Engineer: The target is a PepSY domain-containing protein from Alphaproteobacteria, with this sequence: MKKTLLAAIMMLAAVPAFAEPSCNPGAELTPIWQSIKTFEDEGGEVMSFKINGGGCYEIYGKVDGANMEVFFDPNTGEELDRIEA

The starting minibinder is: NNNAKEIAKLEALESQLQEQIDEIAMSFYEPNYRRAKKGGGSKKTERERERVRREIRRLIEMLEAIQQQIQQLEAQ

A model of the two together, with the target as the first chain:
Amino acid sequence: MKKTLLAAIMMLAAVPAFAEPSCNPGAELTPIWQSIKTFEDEGGEVMSFKINGGGCYEIYGKVDGANMEVFFDPNTGEELDRIEA
Amino acid sequence: NNNAKEIAKLEALESQLQEQIDEIAMSFYEPNYRRAKKGGGSKKTERERERVRREIRRLIEMLEAIQQQIQQLEAQ
């Protein structure tokens, strides 16, 4: 009989890594309002904000009905990543 | 020239508005972060969030208007 069975059984069902970005806040941080504006300009509704344990600005809010955690670099104000919560 | 003095006044106001927005965000949003994620979503709490979002948006719009005025004065 043919051995068409693949070793694909060990598909490294890629371990999805929710790697929150790391930030290294400098001496002068961007104003928080810039990250809030960026999130709201896309239609986001801010529910909360913090400076997280990785040193990033983090917005928790809704985008198109989904709860999102959105991470910004406090040195540049740019979005680094987002995770549906 | 008078533009330089006016620009300096507008830049001071810009800094004050940025501080005001950041203070609102740190005083309202940051302390309630965990509650917000747990779905602390009473209608009363959601109305408070909406009021704060509107206030911050209004202040950002003022800030952008100031930034545009500075840009116009610098182009003269």

Analyst: All structures and outcomes here come from computation, so every statement about affinity is a prediction rather than a measurement.

Engineer: What does R53→Q do in the binder's third helix?

Analyst: Predicted affinity decreases. Glutamine keeps the hydrogen bond to the backbone of target V46 but loses arginine's packing against target E45 and V46. Binder R49 gains a salt bridge to E45, evidently without making up the loss. A long, positive side chain probably suits this acidic spot better.

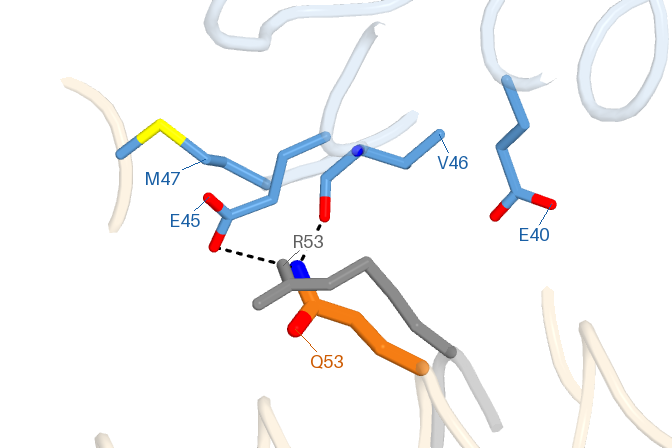
R53→Q near target E45 and V46, with the old side chain gray, the new one orange and target residues blue. Here and below, any dashes link polar atoms that lie close in one sampled model; the discussion ignores those that don't recur across predictions.

Engineer: And Q67→W, farther along that helix?

Analyst: The calculation shows essentially no change. The glutamine only grazes target W33, and the tryptophan finds no stable contact, so its large ring adds no lasting packing. The starting design remains the reference.

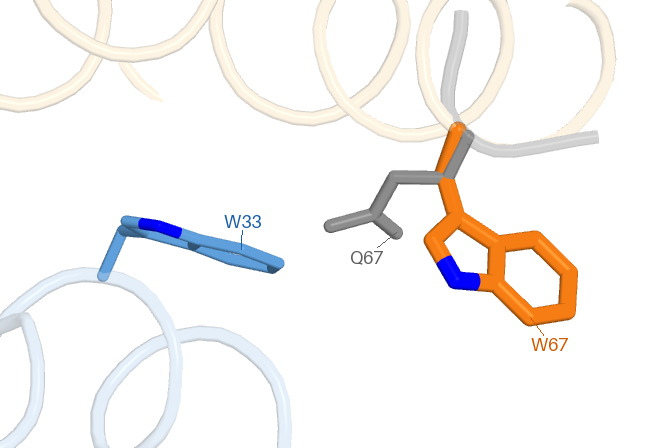
Q67→W beside target W33.

Engineer: What about D22→E + A25→P + E30→D, in the first helix and the following loop?

Analyst: This variant is predicted to bind far worse, and it has no reliable placement on the target. In the reference, binder D22 hydrogen-bonds to the backbone of target I32 and W33, while binder E30 pairs backbones with target F49. Proline could disrupt the helix, and changing the acids' lengths could disturb their fit, but these effects cannot be separated.

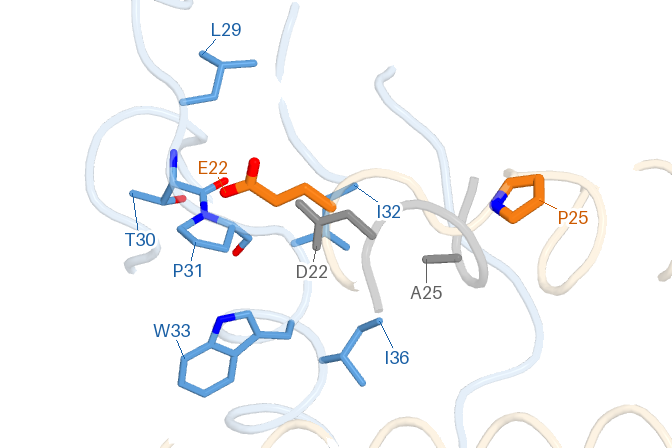
D22→E and A25→P near target P31, I32, W33 and I36, with the variant overlaid on the reference pose.

Engineer: How does G41→P + Q68→E + Q72→E fare?

Analyst: Predicted affinity stays about level. Binder position 41 lies in a loop and the others in the third helix, and none holds a contact with the target before or after. Binder R49 gains a hydrogen bond to the backbone of target M47, with no apparent benefit.

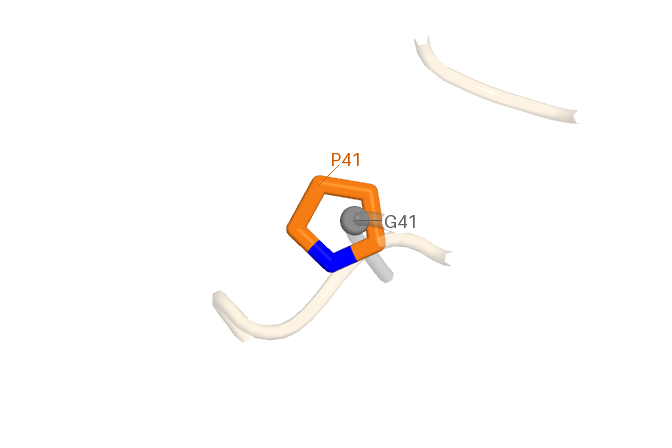
G41→P, with no target residue near enough to show.

Engineer: Take Y29→D + Y33→H + R53→K, one in each helix.

Analyst: The calculation strongly disfavors it and yields no trustworthy complex. Binder Y29 normally covers the target strand from V46 to F49. Binder Y33 lies across target S48, F49, K50, E58 and Y60, and hydrogen-bonds to E58. Smaller, more polar replacements plausibly leave that sheet exposed, though losing binder R53 may contribute too.

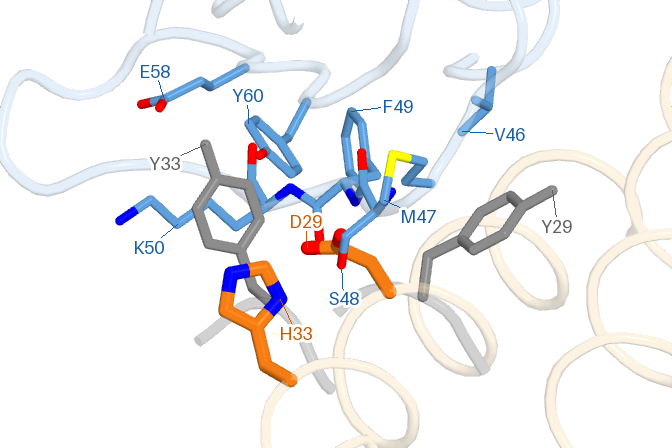
Y29→D and Y33→H near target V46 to K50, E58 and Y60, with the variant superimposed on the reference pose.

Engineer: What happens with N32→P + A36→P + R49→Y?

Analyst: Together they are predicted to weaken binding. Binder Y49, in the third helix, still rests on target M47. However, loop position 32 loses its light touch on target S48, and position 36 in the second helix leaves target M47 and Y60. Binder D22 and E30 also lose hydrogen bonds to the target backbone. The prolines may distort the binder, but no mutation is isolated here.

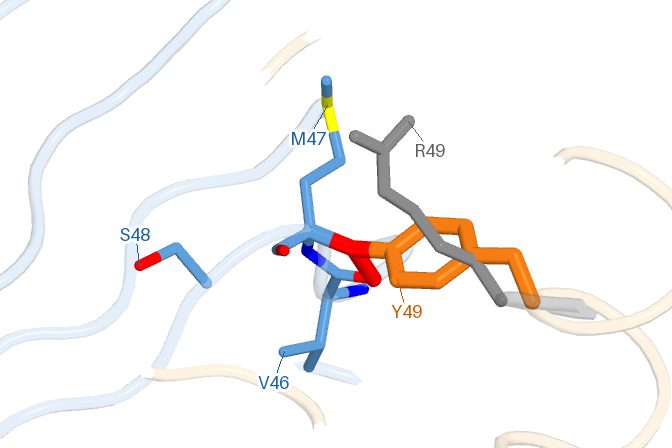
R49→Y beside target V46, M47 and S48.

Engineer: Back at position 67, what about Q67→E?

Analyst: Predicted affinity increases greatly, and this variant becomes the reference. Glutamate settles against target W33, which glutamine only skimmed. Binder A25 now meets target F49 and binder I60 meets target I36, while binder D22 and M26 let go of target I32. This suggests a small shift toward better overall packing, although the contacts do not fully explain so large a gain.

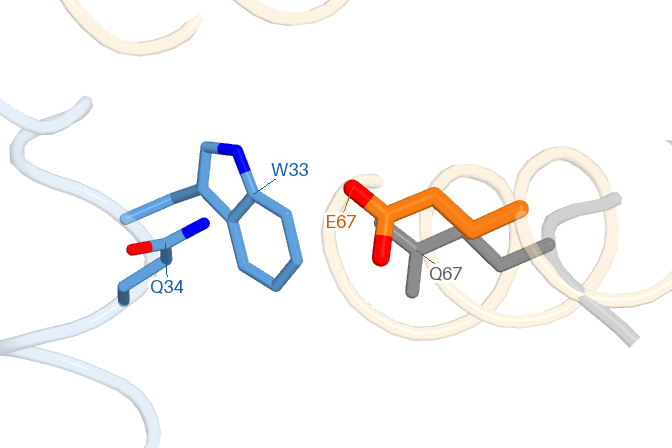
Q67→E near target W33 and Q34.

Engineer: From there, what does E30→I + R53→S + E67→A give?

Analyst: A large decrease in predicted affinity. Binder I30 lies against target F49 and K50 but lacks the backbone hydrogen bond to F49. Serine at 53 gives up target E45 and V46 and just brushes target E40, while alanine at 67 no longer reaches target W33. The earlier single mutations make 53 and 67 likely culprits, though their shares are unknown.

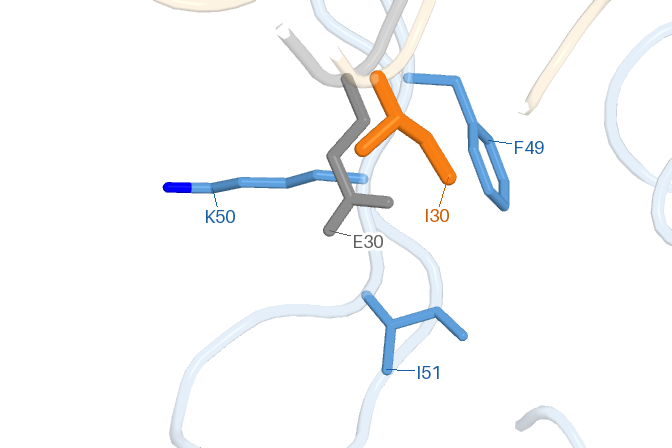
E30→I beside target F49, K50 and I51.

Engineer: And Y29→Q + E46→V + R53→K?

Analyst: It is predicted to bind much worse, with no dependable binding arrangement. Replacing binder E46 in the third helix removes a negative charge near target E45, which might be expected to help. But the ring covering target V46 to F49 goes too, as does the arginine at 53. The earlier variant with a polar residue at 29 also carried R53→K, so those effects remain entangled.

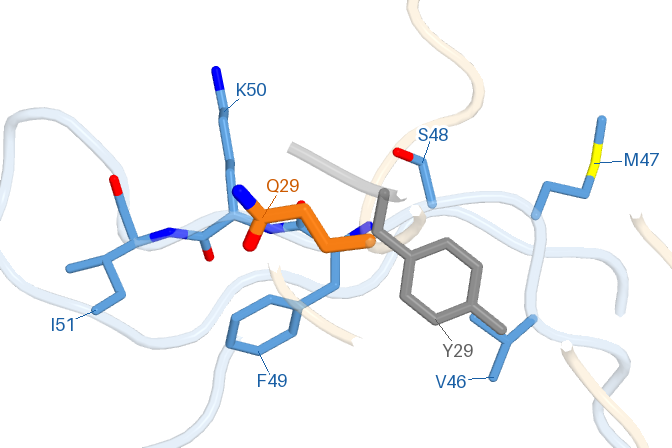
Y29→Q near target V46 to I51, with the variant overlaid on the reference pose.

Engineer: What does R49→Y do alone?

Analyst: The calculation disfavors it. Arginine lies against target M47, whereas tyrosine makes only glancing contact here. Tyrosine did reach M47 in the earlier combination, so packing may not be the whole story. The positive charge it removes near target E45 could also matter.

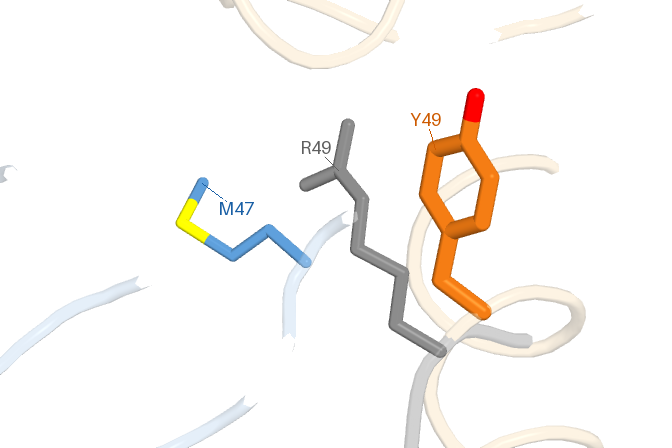
R49→Y beside target M47.

Engineer: How about Y29→W + Y33→W + A36→I?

Analyst: This combination is predicted to strengthen binding and becomes the reference. Binder W29 keeps the backbone hydrogen bond to target S48 and trades contact with target M47 for target I36. Binder W33 loses tyrosine's hydrogen bond to target E58 but extends to target I59. Binder I36 reaches target M47 and S48 as well as Y60.

Broader nonpolar coverage of the sheet probably outweighs the losses, which include binder R53's hold on target V46. The gain belongs to the set as a whole.

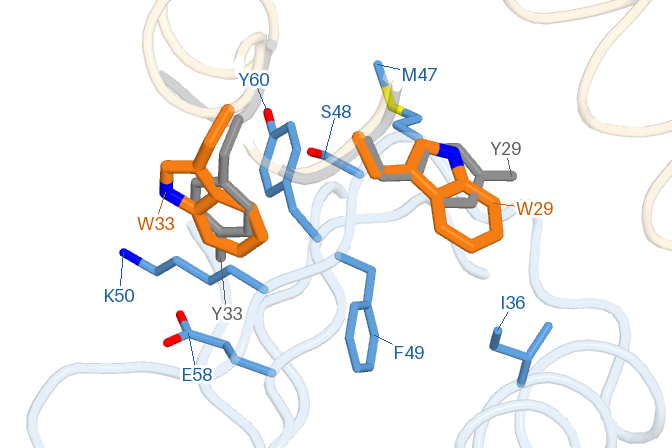
Y29→W and Y33→W among target I36, M47 to K50, E58 and Y60.

Engineer: What if position 29 then takes W29→L?

Analyst: Predicted affinity decreases sharply. Leucine retains target F49 but loses target I36, V46 and S48, including the backbone hydrogen bond. Binder I21, A25 and I36 also shed contacts, and binder R53's return to target V46 does not compensate. Being hydrophobic seems insufficient here. A broad ring is probably needed to span the gap between the target's helix and strand.

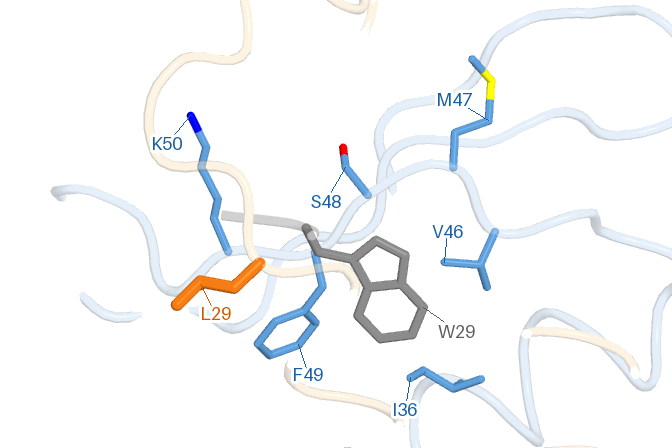
W29→L near target I36 and V46 to K50.

Engineer: What about Q18→S + E19→Q in the first helix, together with W33→F?

Analyst: Binding is predicted to be about the same. Serine only brushes target P31 and W33, where glutamine sat more snugly, and binder position 19 stays clear of the target. Binder F33 covers the same sheet residues as tryptophan, except target I59. A smaller aromatic therefore seems acceptable there, although offsetting effects are possible.

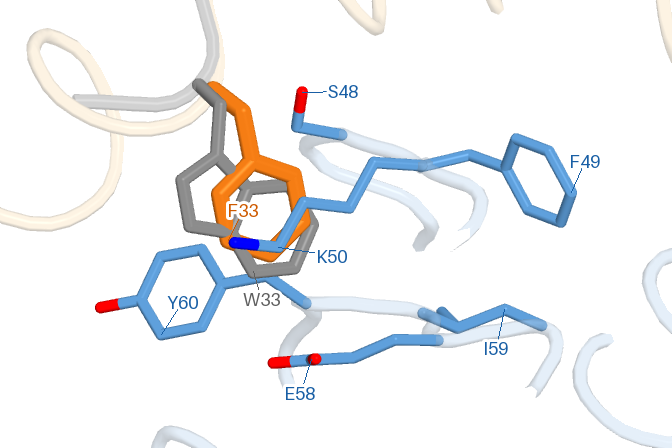
W33→F near target S48 to K50 and E58 to Y60.

Engineer: And N32→A in the loop, with I56→Y + E64→Y in the third helix?

Analyst: That is strongly disfavored by the calculation, which cannot place the binder with confidence. In the reference, binder E64 forms a salt bridge with target K37, something tyrosine cannot do. Binder I56 sits at the edge of contact with target I36 and E40, where a ring might crowd the interface. Binder N32 only grazes target S48. Which mutation matters most is unresolved.

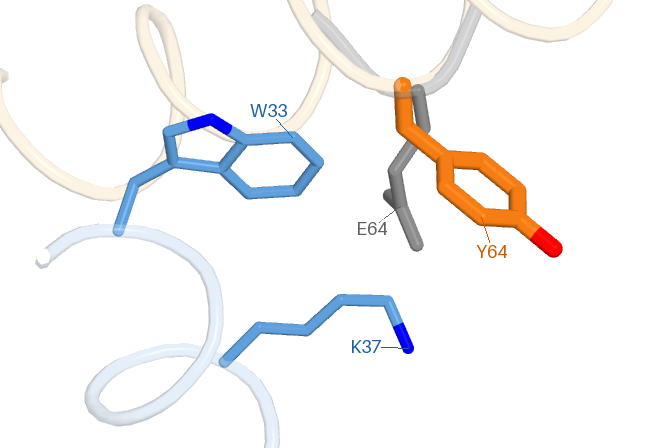
E64→Y near target W33 and K37, with the variant superimposed on the reference pose.

Engineer: What does E30→I do by itself?

Analyst: It leaves predicted affinity roughly unchanged. Isoleucine stays against target K50, although the backbone hydrogen bond to target F49 disappears and binder A25 and W33 lose some packing. That bond appears dispensable in this reference. This also points toward R53→S and E67→A as the cause of the earlier drop, though the background differs.

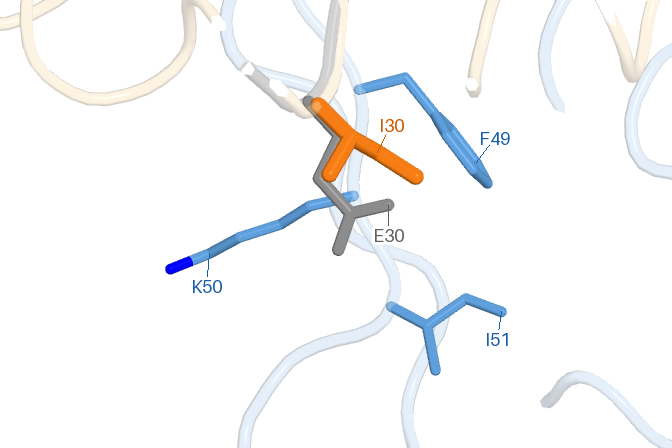
E30→I beside target F49, K50 and I51.

Engineer: And I21→V in the first helix?

Analyst: The calculation finds no real difference. Valine is one carbon smaller but still nestles against target I32 and W33, so either branched side chain seems sufficient.

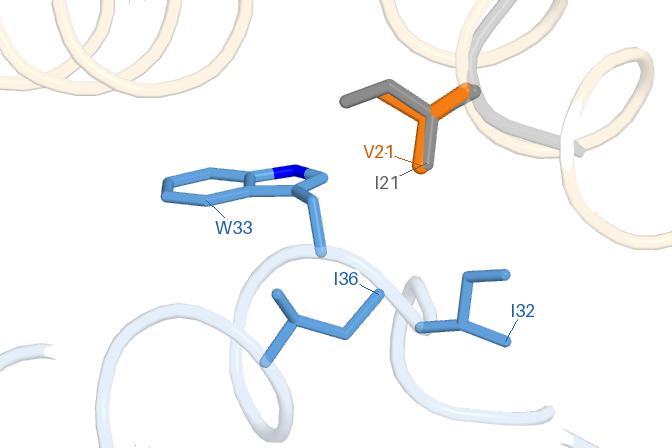
I21→V near target I32, W33 and I36.

Engineer: Which design is best overall?

Analyst: The one carrying Q67→E + Y29→W + Y33→W + A36→I. It is predicted to bind far better than the start, with a confidently modelled interface.

Its sequence is: NNNAKEIAKLEALESQLQEQIDEIAMSFWEPNWRRIKKGGGSKKTERERERVRREIRRLIEMLEAIEQQIQQLEAQ

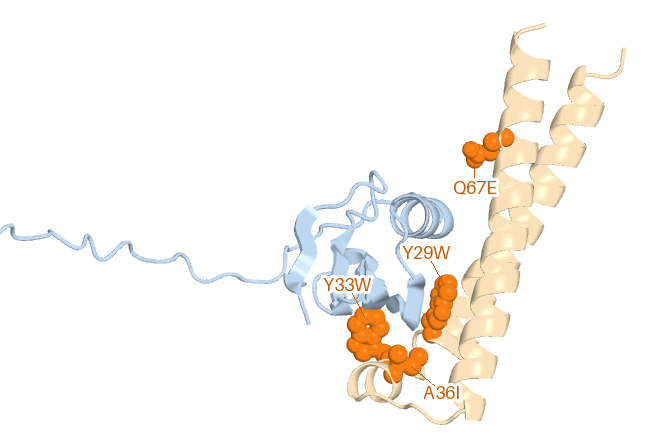
The final complex, with the target pale blue, the binder pale orange and side chains that differ from the start as orange spheres.

Engineer: What does this target want from a binder?

Analyst: The predictions favor broad coverage of its sheet. That means a large aromatic at binder position 29, reaching target I36, V46, S48 and F49, and another aromatic at 33, lying over target K50, E58 and Y60. Isoleucine at binder 36 accompanies them in the best design, next to target M47.

On the target's helix, W33 is surrounded by binder Q18, I21, I60, L63 and E67, with glutamate at 67 strongly favored over glutamine. Arginines are preferred at binder 49 and 53, beside target M47 and E45. Salt bridges from binder E64 to target K37 and from binder K37 to target E69 complete the model, though neither is tested alone.

Binder positions 21 and 30 tolerate the substitutions tried. The calculations argue against leucine at 29, tyrosine at 49 and glutamine at 53. Less certainly, because these come only in combinations, they also argue against small polar residues at 29, prolines in the contacting helices, alanine at 67 and tyrosines at 56 and 64.